User: The target is a cysteine-rich secretory protein family protein from Terriglobus: MSWRVRTVLLWMFVMLCRVATAQHTVAEQYLFQAINEERAAAGLQAVTWNPTLTHAAQDHALRMRSAQAISHQFQGEPGLAERAAASGSRFSRVAENVATSSSILEMHTALMNSPRHRDNILDPEVNSIGISVVVSGRQMWGVEDFARDVQPLSYLQQETQVAQLVSAAGASSVAPSEAARATCRQSSGYAGDRPAFVMRFTSTNLNHLPPQLTSRIAQGGFSSAAVGACDMKTKSSFATYNIAVVLYP

The starting binder is a nanobody: QVQLVESGGGLVQPGGSLRLSCAASGFTFSDATMTWVRQAPGKGPEWIADIYADGSIDRDDSTKGRFTISRDNAKNTLYLQMTSLKPEDTALYYCTAEIRLYNGEDIQMWYRGPGTQVTVSS

Computed backbone of the complex, before any changes:
């Protein structure tokens, strides 16, 4: 076998692995576009596709088709938040619409004419969506899962972002530290050297500090700061960042 | 804003008594968990007692029966009554305050005072 034949087979394999096909049916793409048109008309930001939320939506839509019934939860099935989290979604908010119809246009219209379902579509706090529409004969079984995504960040990424905010608030000598990570894991007090102040807080975004921290930083009376991220202390399907900020004399 | 200021330390003979005070300001004192901690030179911090917002108390066994934590929410003041003092009680004594808030996010703040020196010497 010549080197040209092996090279062609390698390139064809690489090309096949690089081809990304659409993960969504025409019906699913219709709902996605219709939802974002409704949101735009209401002055809201568009939601974006969430692949893991779409996977959770598909699993549930298949259950509805099998049962020949709509429901948010079947016997033996986890609730929405648990299903979405198990599929790898990270979120601070989640909501669901379920429907069945023989027409995708009629499905969307019916959801918009239902106040509870319309409120999910027009929720200003959600930013992502997973959609699945599965078919049985002429019947369509639709699931729309909405979420407020929480971005996956490493501890160092979280600590670096918070350290930048702490520095911008007026602190000098701000850095991530293992002592601050250990402090984050504790329910109270501190690890390592004795500080002047500790804050532990949860957040769904790291674009701002709690006002109480900004106020404490402005008061001074410390020479350095450390930041530590840690895992959530309570079991929950909902995600947060968990941060400790430590101010040293 | 938030301040904790300890007082009542000093030199005392073995077997003596002292009452430490921790004056608090800048937060809702009645909502806070208050703590006494001591630290001897060259040693790590040693927890003495917690008093919670509901008035319940957790105490370290080694000073149980000699040290009594209390709070006066009307005066925003934490107390440590110490009796039967021993040379090994020589340390810097400081109070801490722990405040929890929820405003869509869970926030916990921990503050400490500068401390007051207790020296037990014959």
């Amino acid at each position: 076998m010549s080197w040209r034949v092996r090279t062609v087979l390698l390139w064809m394999f690489v090309m096949l692995c690089r081809v990304a096909t659409a993960q969504h049916t025409v019906a699913e793409q219709y709902l996605f576009q219709a939802i974002n048109e409704e949101r735009a008309a209401a002055g809201l930001q568009a939601v974006t596709w969430n692949p893991t939320l779409t996977h959770a939506a598909q699993d549930h839509a298949l259950r509805m088709r099998s049962a020949q019934a709509i429901s948010h939860q079947f016997q033996g099935e986890p609730g929405l938040a648990e299903r979405a989290a198990a599929s790898g979604s990270r979120f601070s908010r989640v909501a669901e619409n379920v429907a069945t119809s023989s027409s995708i246009l009629e499905m969307h219209t019916a959801l918009m004419n239902s106040p509870r379902h319309r409120d999910n579509i027009l929720d200003p706090e959600v930013n992502s969506i997973g959609i699945s529409v599965v078919v049985s004969g002429r019947q369509m079984w639709g699931v729309e899962d909405f979420a407020r995504d929480v971005q996956p960040l490493s501890y160092l990424q979280q600590e670096t972002q918070v350290a930048q905010l702490v520095s911008a608030a007026g602190a000098s000598s701000v850095a991530p530290s293992e002592a601050a990570r250990a402090t984050c894991r504790q329910s109270s007090g501190y690890a390592g050297d004795r500080p002047a102040f500790v804050m532990r807080f949860t957040s769904t975004n790291l674009n701002h500090l709690p006002p109480q921290l900004t106020s404490r930083i402005a008061q001074g009376g410390f020479s350095s700061a450390a930041v530590g991220a840690c895992d959530m202390k309570t079991k929950s399907s909902f995600a947060t960042y968990n941060i400790a900020v430590v101010l040293y004399p | 804003q938030v301040q904790l200021v300890e007082s009542g330390g000093g030199l005392v003979q073995p077997g003596g008594s002292l009452r430490l005070s921790c004056a608090a300001s800048g937060f809702t004192f009645s909502d806070a968990t208050m703590t006494w901690v001591r630290q001897a030179p060259g040693k790590g911090p040693e927890w003495i007692a917690d008093i919670y917002a509901d008035g319940s108390i957790d105490r370290d066994d080694s000073t149980k029966g000699r040290f009594t934590i209390s709070r006066d929410n009307a005066k925003n003041t934490l107390y440590l009554q110490m009796t039967s003092l021993k040379p090994e009680d020589t340390a810097l004594y400081y109070c801490t305050a722990e405040i929890r808030l929820y405003n869509g996010e869970d926030i916990q703040m921990w503050y400490r005072g500068p401390g007051t020196q207790v020296t037990v010497s014959s």

Where do they meet?

Advisor: The binder's CDR3 runs along the target strand spanning Ala196 to Ser203, pairing backbones at Val198, Arg200 and Thr202. Its side chains also reach target Ser187 to Tyr190, Pro210 and Gln212, while the framework meets target Arg194. Numbering is sequential along each chain, not by an antibody scheme. All structures and binding outcomes here are computed, not measured.

User: Can the p.Glu98Asn + p.Ile107Leu variant out-bind the starting sequence?

Advisor: No, it is predicted to fall far short. In CDR3, Glu98 rests against target Ser188, whereas Asn98 has no steady partner. Leu107 keeps isoleucine's contacts with target Met199 and Pro210 and adds Gln212. Elsewhere, binder Tyr94 loses target Arg194, and binder Trp110 loses target Phe197. This variant alone cannot apportion the loss between its mutations.

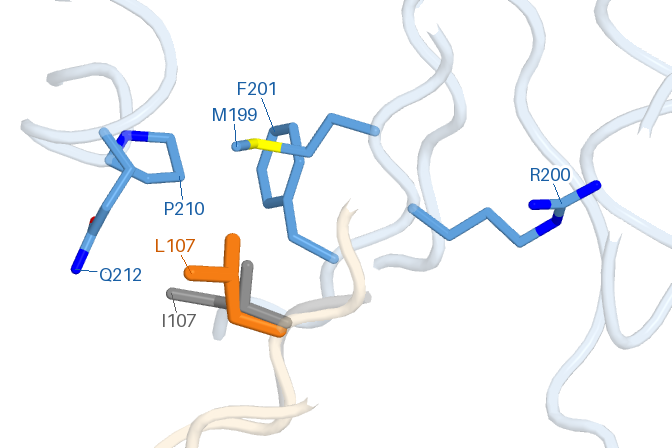
Close-up of p.Ile107Leu, old side chain gray and new orange, with target residues including Met199, Pro210 and Gln212 in blue. Each close-up shows one of several predicted models, with close polar atoms joined by dashes; the text follows the consensus of the predictions, so the two can differ.

User: Rate p.Ile107Gln: helps, hurts, or neutral?

Advisor: It hurts predicted binding. Glutamine still touches target Pro210 but gives up Met199. A polar amide is probably a poor substitute for a hydrocarbon against these nonpolar side chains.

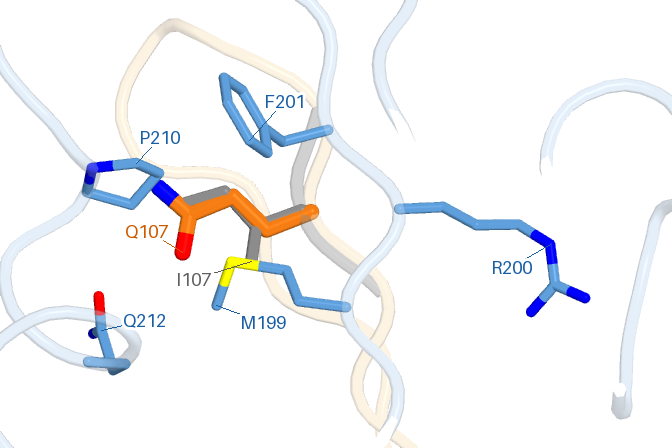
The p.Ile107Gln mutation beside target Met199, Phe201 and Pro210.

User: p.Asp58Asn: good idea or bad idea for binding?

Advisor: Good idea: predicted affinity rises, and this variant becomes the parent sequence. The mutation removes a negative charge from CDR2, but neither residue steadily touches the target, so the contacts do not explain the gain.

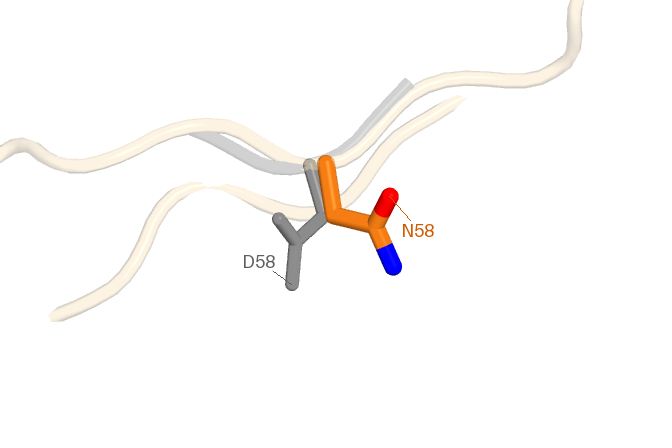
The p.Asp58Asn mutation, with no target residue close enough to draw.

User: Does p.Ile107Leu alone give the target a stronger partner than the parent sequence?

Advisor: No, a much weaker one in the predictions. Leucine again retains target Met199 and Pro210 and adds Gln212. It is about as hydrophobic as isoleucine but branches farther from the backbone, which suggests that shape matters here. Isoleucine's preference for strand conformations may also contribute.

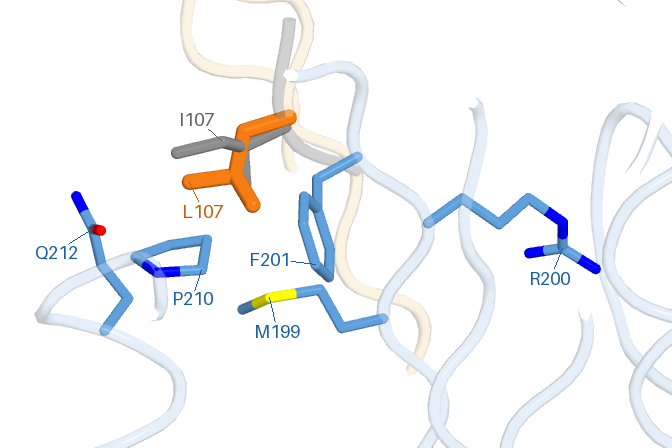
The p.Ile107Leu mutation near target Met199, Pro210 and Gln212.

User: Would you expect p.Met109Tyr to destabilise the complex?

Advisor: Yes, it is predicted to be greatly destabilised. Binder Met109 lies against target Phe197, Met199 and Gln212; with tyrosine, the binder cannot be placed with confidence. A rigid ring may not fit where flexible methionine does.

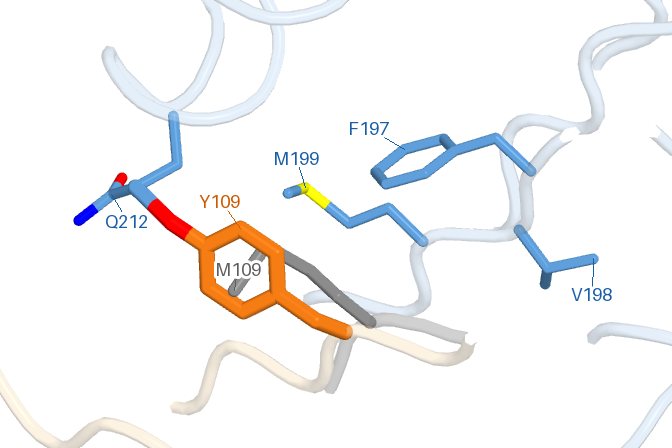
The p.Met109Tyr mutation with target Phe197, Met199 and Gln212.

User: Can the p.Glu105Leu variant out-bind the parent sequence?

Advisor: No, its predicted binding is far weaker. In CDR3, Glu105 touches target Thr202 and Ser203 and hydrogen-bonds to the latter. Leucine only rests against Ser203. This hydroxyl-bearing end of the strand seems to prefer a polar neighbour.

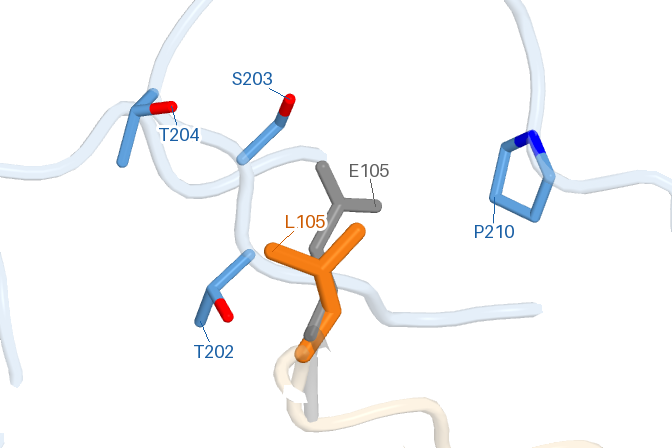
The p.Glu105Leu mutation beside target Thr202, Ser203 and Thr204.

User: How does p.Trp110Asn rate: helps, hurts, or neutral?

Advisor: It hurts predicted binding severely. Binder Trp110 spreads across target Gly189, Tyr190, Pro195, Phe197 and Val198, and shares a backbone hydrogen bond with Val198. The asparagine variant has no reliable bound arrangement, plausibly because a small amide cannot cover this largely nonpolar surface.

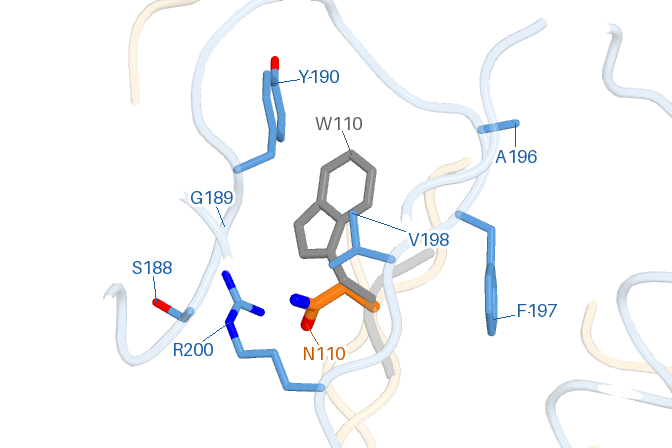
The p.Trp110Asn mutation with target Gly189, Tyr190, Phe197 and Val198.

User: And p.Trp110Val, good idea or bad?

Advisor: Bad idea; predicted binding drops sharply, and the binder's position becomes uncertain. Valine is nonpolar and suits strands, but probably lacks the breadth that lets tryptophan's indole ring bridge the target's loop and strand.

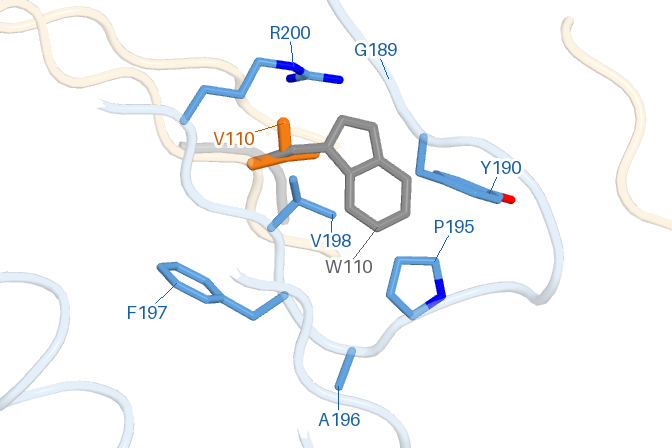
The p.Trp110Val mutation with target Tyr190, Pro195 and Phe197.

User: Does p.Ile107Tyr + p.Met109Val + p.Trp110Ile give the target a stronger partner?

Advisor: No, a far weaker one is predicted. These mutations replace the CDR3 side chains covering target Tyr190, Phe197, Met199 and Pro210, and no dependable complex emerges. Staying broadly hydrophobic appears insufficient, though no single mutation can be blamed.

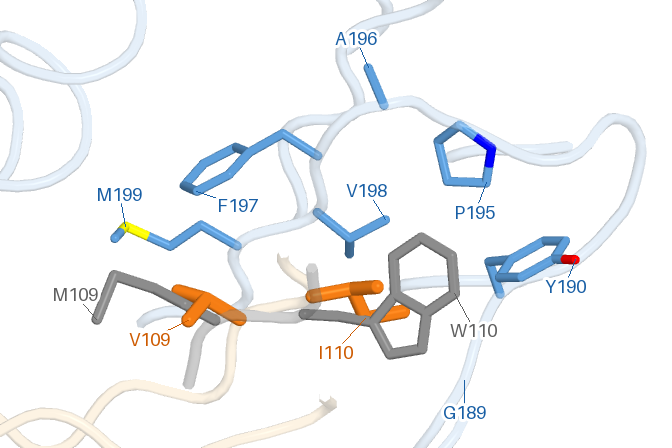
The p.Met109Val + p.Trp110Ile mutations near target Tyr190, Phe197 and Met199.

User: Would you expect p.Thr33Trp + p.Leu101Ile + p.Asp106Tyr to destabilise the complex?

Advisor: No, it is predicted to be stabilised, and all three mutations join the parent sequence. Position 33 in CDR1 has no lasting target contact before or after. In CDR3, Ile101 touches target Gln212 as leucine does. Tyr106 keeps aspartate's backbone hydrogen bonds to target Thr202, though it loses the packing against it in this model. The contacts neither explain the gain nor single out a mutation.

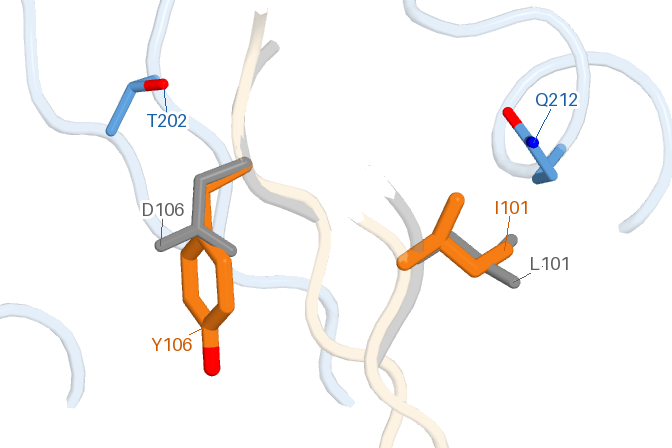
The p.Leu101Ile + p.Asp106Tyr mutations with target Thr202 and Gln212.

User: Can the p.Ser56Pro + p.Glu98Asp variant out-bind that parent sequence?

Advisor: Yes, it is predicted to, and both mutations are carried forward. The shorter Asp98 hydrogen-bonds to target Ser188, where glutamate merely leans against it. Position 56 in CDR2 makes no steady contact either way. Elsewhere, binder Tyr94 gains a hydrogen bond to target Tyr190, and binder Trp110 regains contact with target Gly189. Binder Gln1 leaves target Gln219, and binder Gln108 loses its bond to the backbone of target Ser187. The new hydrogen bonds may account for the gain, but proline could contribute too.

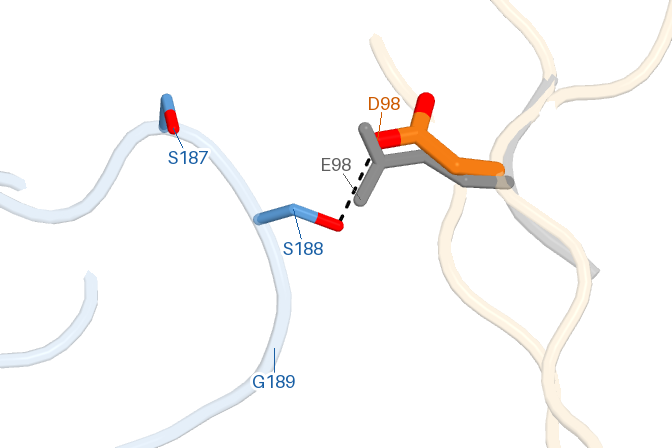
The p.Glu98Asp mutation beside target Ser187, Ser188 and Gly189.

User: Rate p.Trp110Gln: helps, hurts, or neutral?

Advisor: It hurts predicted binding greatly, leaving no trustworthy placement for the binder. Glutamine is longer than asparagine, yet presumably still cannot replace a broad, flat ring against target Tyr190, Pro195 and Phe197.

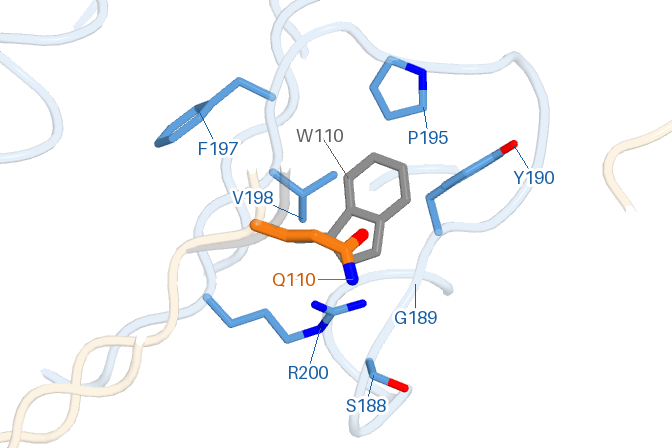
The p.Trp110Gln mutation with target Tyr190, Pro195 and Phe197.

User: p.Tyr106His + p.Trp110Ala: good idea or bad idea?

Advisor: Bad idea; predicted binding falls steeply. In the parent sequence, Tyr106 pairs with and rests on target Thr202, while Trp110 covers the surface around target Tyr190. The variant's geometry is too uncertain to assign contacts. Losing the indole is the likely cause, given the other variants at 110, but histidine's effect is not isolated.

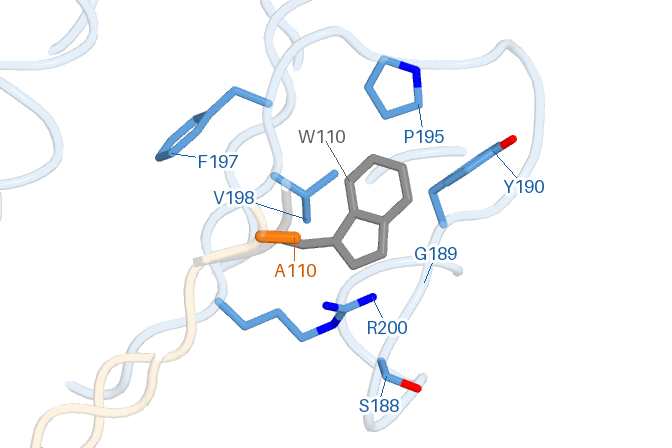
The p.Trp110Ala mutation near target Tyr190, Phe197 and Val198.

User: Does p.Ala53Asn give the target a stronger partner?

Advisor: No, a roughly equivalent one by prediction, so the parent sequence stays. Neither side chain at this CDR2 position steadily engages the target, which fits the lack of change.

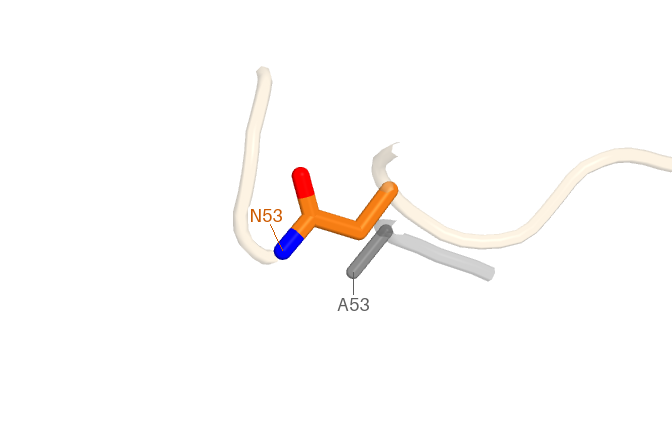
The p.Ala53Asn mutation, with no target residue near enough to show.

User: Which design comes out best overall?

Advisor: The one carrying p.Thr33Trp + p.Ser56Pro + p.Asp58Asn + p.Glu98Asp + p.Leu101Ile + p.Asp106Tyr. Its interface is confidently modelled, and its predicted binding is far better than the start's.

Its sequence is: QVQLVESGGGLVQPGGSLRLSCAASGFTFSDAWMTWVRQAPGKGPEWIADIYADGPINRDDSTKGRFTISRDNAKNTLYLQMTSLKPEDTALYYCTADIRIYNGEYIQMWYRGPGTQVTVSS

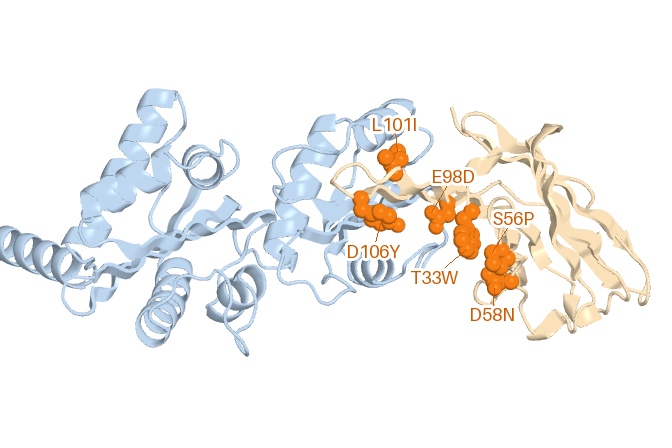
The whole final complex, target pale blue and binder pale orange, with side chains that differ from the start as orange spheres.

User: What does this target want from a binder?

Advisor: The predictions favor a CDR3 whose backbone at positions 106, 108 and 110 pairs with the target strand, backed by closely fitting nonpolar side chains: beta-branched Ile107, flexible Met109 and broad, aromatic Trp110. Around these, they favor polar Glu105 beside target Ser203 and, less certainly, a short acid at 98 bonding to target Ser188. Asn58 helps for reasons the contacts leave open, and the other retained mutations are supported only as groups.

They disfavor smaller residues at binder position 110, tyrosine at 109, leucine at 105, and glutamine or even the seemingly conservative leucine at 107.